# A nanobody interface on a bacterial DUF4240 protein

One glutamate stands out on the target, a bacterial DUF4240 domain-containing protein. It sits beside a patch of helical leucines, and the starting nanobody reaches it from both its framework and CDR3. All structures and binding outcomes here come from computation, not measurement.

Target: MSPQIESIKNLFSELFAKLMAFCLEEDFLQDLGESLEVFYNLQEGEEYEFEPTEEFLFLSWFMLDDCDAEGNSLIDEFVRIYTDELSLQEMQVCQALKETNLTLLQIKGAVPGVSMHLKDVFLGEEFDVTESVGSEGVAENSLLFTRVLRLGEVRFLVGAGIFLDPSVMEPLTQFVTDQFKQDCEDGHHMSFKEFLKNNGELINWWIRAYEKGELFEDGPEDGDPTPKQPEGDNPGGGDNKPLVTC

Starting design: QVQLVESGGGLVQAGGSLRLSCTASGRTSNILLMAWFRQAPGKERDRVSAILVITDTTWYHDSVKGRFTISRDNAKNTVYLQMNSLKPEDTAVYYCAAMLIRIREKEEEKYYWGQGTQVTVSS

Computed backbone of the complex, before any changes:
Amino acid sequence: MSPQIESIKNLFSELFAKLMAFCLEEDFLQDLGESLEVFYNLQEGEEYEFEPTEEFLFLSWFMLDDCDAEGNSLIDEFVRIYTDELSLQEMQVCQALKETNLTLLQIKGAVPGVSMHLKDVFLGEEFDVTESVGSEGVAENSLLFTRVLRLGEVRFLVGAGIFLDPSVMEPLTQFVTDQFKQDCEDGHHMSFKEFLKNNGELINWWIRAYEKGELFEDGPEDGDPTPKQPEGDNPGGGDNKPLVTC
Amino acid sequence: QVQLVESGGGLVQAGGSLRLSCTASGRTSNILLMAWFRQAPGKERDRVSAILVITDTTWYHDSVKGRFTISRDNAKNTVYLQMNSLKPEDTAVYYCAAMLIRIREKEEEKYYWGQGTQVTVSS
Repeated sequence: MSPQIESIKNLFSELFAKLMAFCLEEDFLQDLGESLEVFYNLQEGEEYEFEPTEEFLFLSWFMLDDCDAEGNSLIDEFVRIYTDELSLQEMQVCQALKETNLTLLQIKGAVPGVSMHLKDVFLGEEFDVTESVGSEGVAENSLLFTRVLRLGEVRFLVGAGIFLDPSVMEPLTQFVTDQFKQDCEDGHHMSFKEFLKNNGELINWWIRAYEKGELFEDGPEDGDPTPKQPEGDNPGGGDNKPLVTC
Repeated sequence: QVQLVESGGGLVQAGGSLRLSCTASGRTSNILLMAWFRQAPGKERDRVSAILVITDTTWYHDSVKGRFTISRDNAKNTVYLQMNSLKPEDTAVYYCAAMLIRIREKEEEKYYWGQGTQVTVSS
């Protein structure tokens, strides 16, 4: 790894650690708890046992994708508070992080301990990421649910993701595509990338429903699975989940 | 309900170290975050450190960064505060606290609290 690439990776890692600690400030803890319920689609009375390999999916979604009624995410607040202390490079990394989205990646190849060659299943782009730990023992065509940071010519994974069997690619992508089509029919005018940015939790909802056996009568090969709609507290409402723009 | 029991407090010379422990019992599966607070005589109770259960992400008050370390046991029912390079201004009652994930109910209080353990740092 070149000294320049290593320097950028270290700056990203230090900044990301500061962002993660920022999420734990007292003012955000109620929002953090409420957002966790949304990201994991927790139903009344449901308990969740967290797995360490999922450690950054929720937190990165909370920091970067989740937003308040004014469209401000937690990273916007971080930049606002620390604007006089952030270098130009740090501000550029924050902007690049803000532009990322949760996505589904197909593993096309790997150099163990060094890199992976990935294809974004929704957006179509192919690229390499620098990854030492996640590149070991991966099966070709396995799927990875995570977030990718682009800094110039270099790409990194933002935290650990979820590896998925290739058999879920078609039903999961169909689910997300159908939700995007429904959103377009409801009059929203956004790109698919913007849709993913604003609705990344839908991918997590599908995965959790799949893991619980709630999507198929007899398994993934039975057709187009659709997760059960989130249970609301208003059975007469019937509204689709509203889009939250950031 | 969650019950929290602290231990490990005591008297120590400035520059010394102590390790606090807090063991949670009862309904522990819904704990979102564990924290240590401290309260010196005549002062407000301040959060010293916190750890998020889902990621082990940590937070430290500026006054203790680099000197204190929060960690969790693999069993996930015990949290520790390793306190190094202690100063007389660290003298306080230290409280363990837990915040639960709220699922469709309002909490009456933000945190469940332990009874506290005294830490005294002499010059």

Numbering is sequential along each chain, not by an antibody scheme. The glutamate is target E26. Nearby, CDR2 covers target L24 and F50, while CDR3 runs from target L29 to E44. All mutations are in the binder, and each candidate is built from and compared with the working design, the best so far.

1. Changing I to V at position 54, T to N at 57 and W to E at 59 gives a large predicted loss. In the working design these CDR2 residues cover target F50, F58, M20 and L24, and W59 hydrogen-bonds to target E25. The candidate has no reliable pose, perhaps because it sheds hydrophobic surface and puts an acid beside that glutamate.

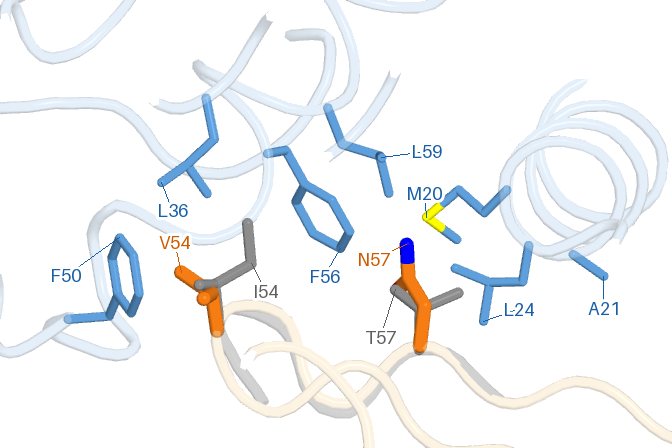
I to V at 54 and T to N at 57, overlaid on the earlier pose, with old side chains gray, new ones orange and target residues including M20, L24 and F50 blue. Dashes in these pictures mark polar contacts in a single prediction; the text follows the consensus of the predictions, so the two can differ.

2. With A to R at position 50, L to S at 52 and R to F at 102, the candidate is far inferior by the score. Its placement is uncertain. CDR2's L52 normally lies against target L24, L32 and L59, a greasy patch that probably suits neither serine nor a neighbouring arginine.

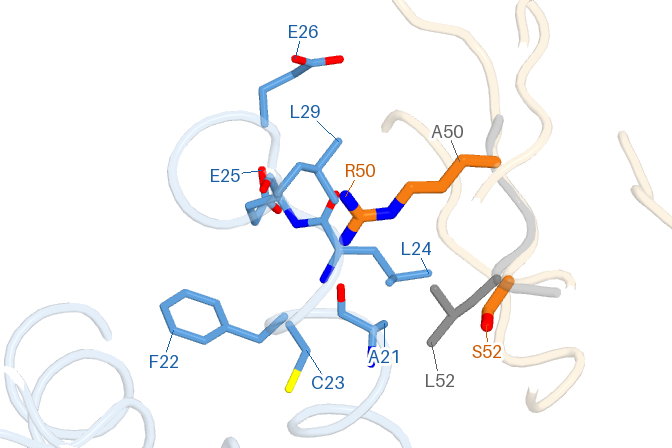
L to S at 52 and A to R at 50, overlaid on the earlier pose near target L24 and E26.

3. N to D at position 30 and Y to V at 111 sharply decrease predicted affinity. No dependable pose emerges. Valine cannot reproduce the hydrogen bond from CDR3's Y111 to target E26, and the CDR1 aspartate may repel target E47.

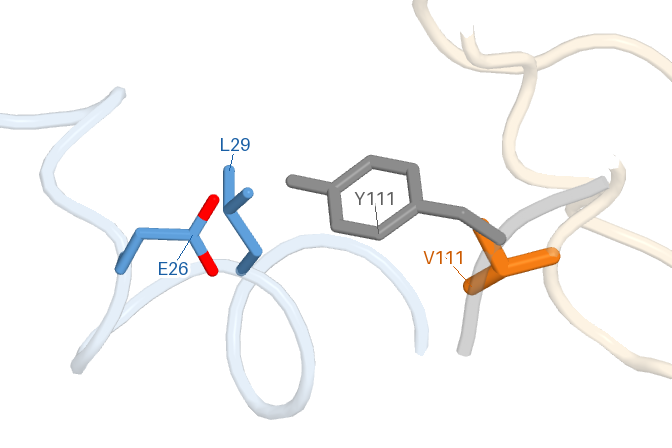
Y to V at 111, overlaid on the earlier pose beside target E26 and L29.

4. L to V at position 33, M to H at 99 and I to F at 101 bring a predicted gain, and all enter the working design. In CDR3, H99 keeps methionine's contact with target L29 and adds a hydrogen bond to its backbone. F101 retains target L36, E37 and F50 while reaching G33 and L42. Either could offset the weaker contact of CDR1's V33 with target L29, but neither is tested alone.

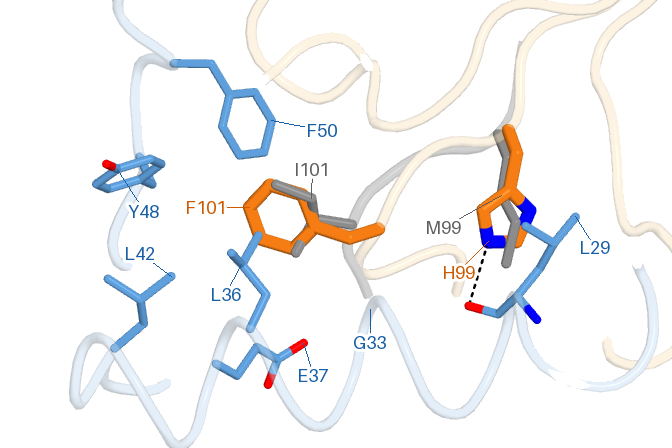
I to F at 101 and M to H at 99, with target L29, G33, L36 and L42.

5. A candidate with L to P at position 32, L to I at 52 and F to A at 101 is far inferior by the score. It cannot be placed reliably. Alanine removes the ring lying on target L36 and L42, while the other mutations may disturb CDR1 against target L32 and CDR2 against target L24 and L59.

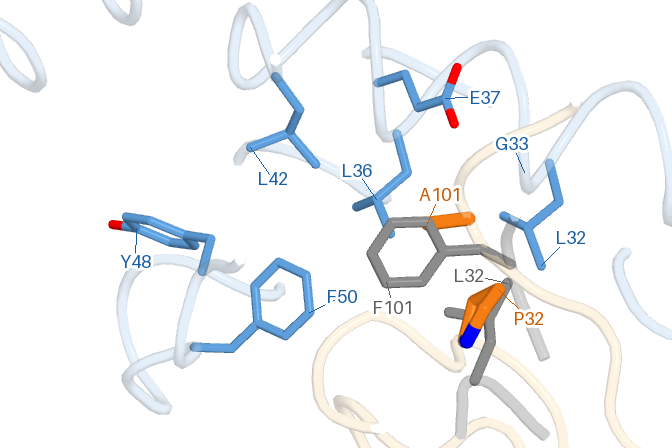
F to A at 101 and L to P at 32, with target L32, L36 and L42.

6. After T to Y at position 57 and F to Y at 101, predicted affinity decreases. Y57 keeps target M20 and adds F56. Y101 hydrogen-bonds to the backbone of target Y48 but leaves E37 and F50, suggesting that accommodating the hydroxyl shifts the ring.

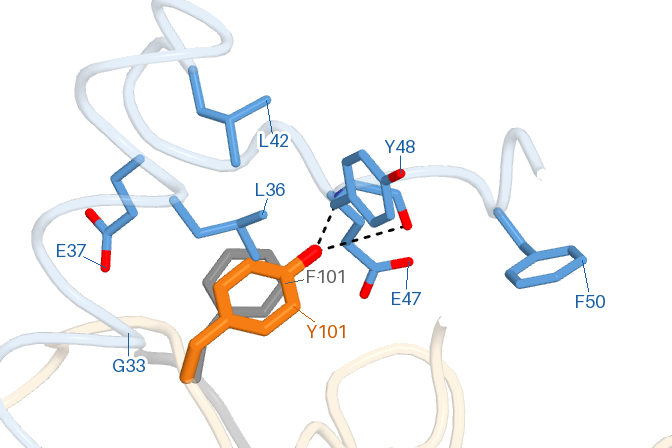
F to Y at 101, with target E37, Y48 and F50.

7. The pair I to W at position 54 and K to L at 110 is superior by the score and is carried forward. The broader W54 keeps target F50 and F58 and adds E55. L110 trades lysine's salt bridge and hydrogen bond with target E26 for packing against L29. Added nonpolar contact plausibly repays the lost charge pair.

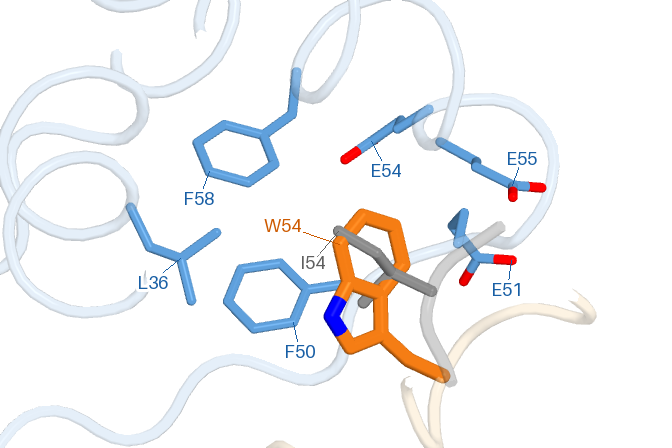
I to W at 54, with target F50, E55 and F58.

8. S to D at position 29 and L to Y at 110 produce a large predicted loss. CDR1's S29 hydrogen-bonds to target E47 and L110 rests on target L29, but neither replacement holds a stable contact. Charge repulsion and excess bulk are possible causes.

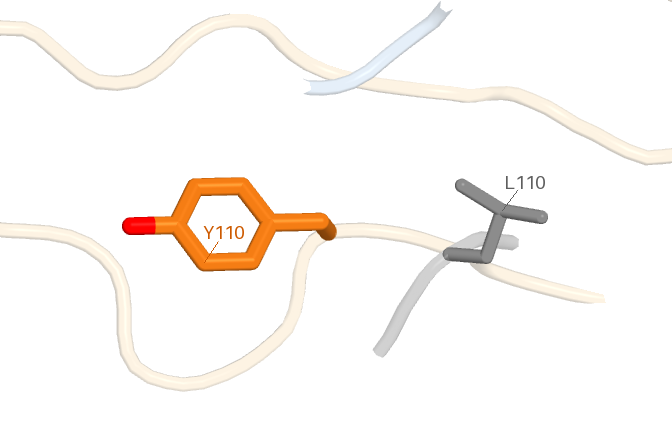
L to Y at 110, with the old binder overlaid on the new pose and no target residue close enough to draw.

9. With I to W at position 103 and L to V at 110, predicted affinity decreases steeply. Where I103 touches target L42, W103 hydrogen-bonds to that residue's backbone and to target E37, so its contacts do not explain the result. The cost may lie elsewhere: the shorter V110 only grazes target L29, and binder Y111 loses its hydrogen bond to target E26.

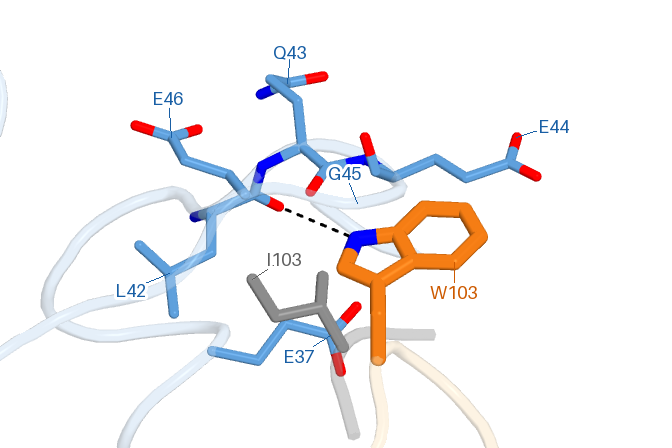
I to W at 103, with target E37, L42, Q43 and E44.

10. D to E at position 56, E to D at 107 and Y to F at 111 leave the candidate inferior by the score. F111 still lies against target E26 and L29 but lacks the hydroxyl that bonds to the glutamate. Position 107 also loses its backbone hydrogen bond to target Q30, and position 56 its faint contact with target E55, so the hydroxyl is only one suspect.

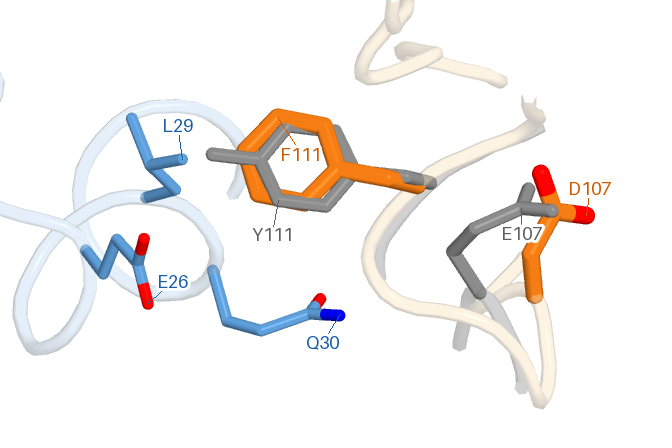
Y to F at 111 and E to D at 107, with target E26, L29 and Q30.

11. Combining L to D at position 52, D to K at 56 and K to R at 106 yields a large predicted loss. The pose is unresolved. Of the original residues, only L52 makes substantial contact, with target L24 and L59, and burying a carboxylate there is probably costly.

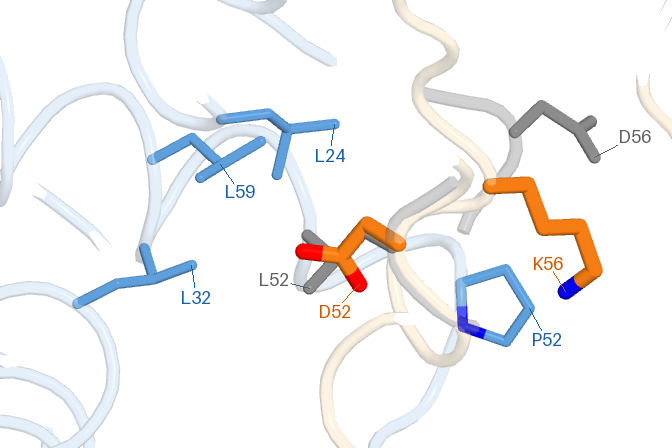
L to D at 52 and D to K at 56, overlaid on the earlier pose near target L24 and L59.

12. A to H at position 50, R to K at 104 and Y to R at 111 make the candidate far inferior by the score. No trustworthy pose remains. Losing the tyrosine against target E26 and L29 may matter, as may crowding near target L24 from H50. Lysine could in principle preserve R104's backbone hydrogen bond to target E37.

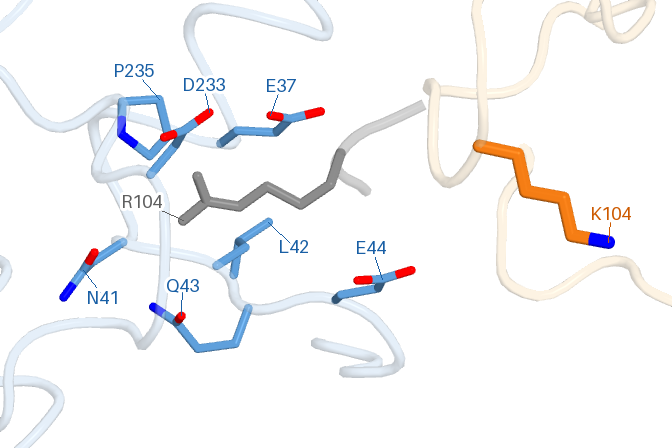
R to K at 104, overlaid on the earlier pose near target E37 and E44.

13. For L to N at position 32, F to P at 101 and I to V at 103, the predicted loss is large. N32 nearly loses contact with target L32, and P101 gives up target E37 and L42 while meeting Y48. V103 spreads from target L42 to E37 and E44, apparently too little compensation. Hydrogen bonds from the binder to target E26 and E55 also disappear.

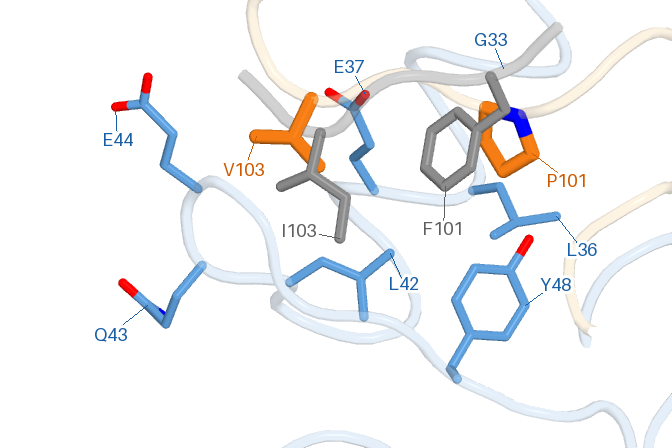
F to P at 101 and I to V at 103, with target L36, E37, L42 and Y48.

14. W to N at position 54 and H to I at 99 greatly decrease predicted affinity. The binder's position becomes uncertain. Asparagine is unlikely to match tryptophan's coverage of target F50, E55 and F58, and isoleucine's side chain cannot hydrogen-bond to the backbone of target L29.

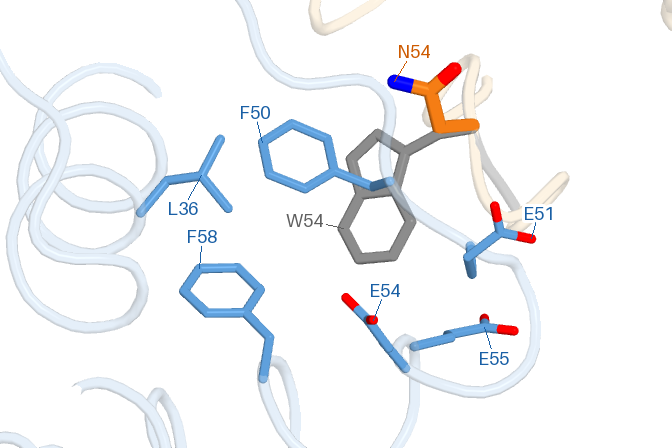
W to N at 54, overlaid on the earlier pose near target F50, E55 and F58.

15. I to W at position 51, I to V at 103 and R to G at 104 increase predicted affinity, and all are kept. V103 extends from target L42 to E37, Q43 and E44. G104 gives up arginine's contact with target E44 and the backbone hydrogen bond to E37, but its flexibility may help CDR3 settle. W51, like isoleucine, only brushes target L24, yet binder L52 and T55 now reach target F50, and binder W54 exchanges target F58 for E49. No single mutation can take the credit.

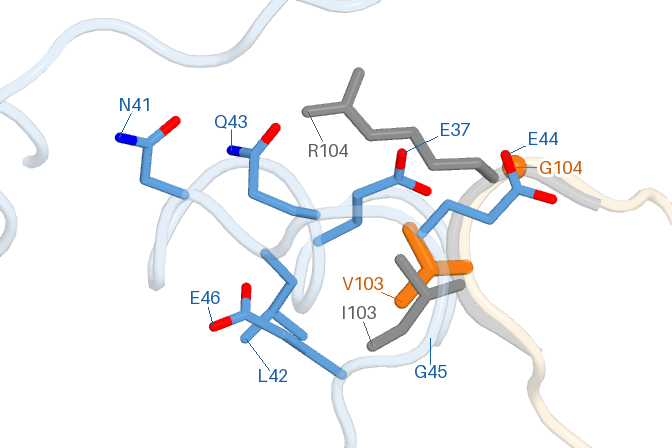
I to V at 103 and R to G at 104, with target E37, L42, Q43 and E44.

Candidate 15 is the best overall, combining its mutations with those of candidates 4 and 7. It is far superior to the start by the score, and its interface is confidently predicted.

Final design: QVQLVESGGGLVQAGGSLRLSCTASGRTSNILVMAWFRQAPGKERDRVSAWLVWTDTTWYHDSVKGRFTISRDNAKNTVYLQMNSLKPEDTAVYYCAAHLFRVGEKEEELYYWGQGTQVTVSS

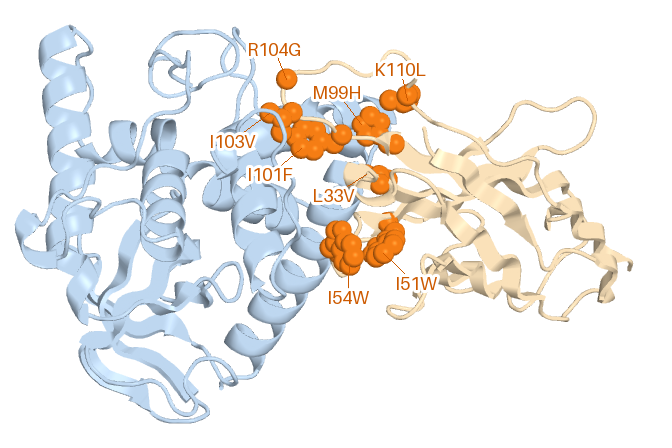
The final complex, with the target pale blue, the binder pale orange and side chains that differ from the start as orange spheres.

The predictions favor hydrophobic coverage edged with hydrogen bonds to the target's glutamates, though each preference is inferred from grouped mutations. In CDR2, that means leucine at 52 against target L24, F50 and L59, and tryptophan at 54 near target E49. Binder T57 and W59 cover target L24 while bonding to target E55 and E25.

In CDR3, they favor histidine at 99 and leucine at 110 on target L29, phenylalanine at 101 across target G33, L36, E37 and L42, and a compact valine and glycine at 103 and 104. Target E26 is served by binder Y111's ring and hydroxyl, supported by framework F37 and R47. In CDR1, serine at 29 bonds to target E47 and leucine at 32 meets target L32.

The predictions disfavor new acids beside target glutamates, small polar residues at binder positions 32, 52 or 54, alanine, proline or tyrosine at 101, and replacement of binder Y111. An added hydrogen bond does not guarantee a predicted gain when established packing is lost with it.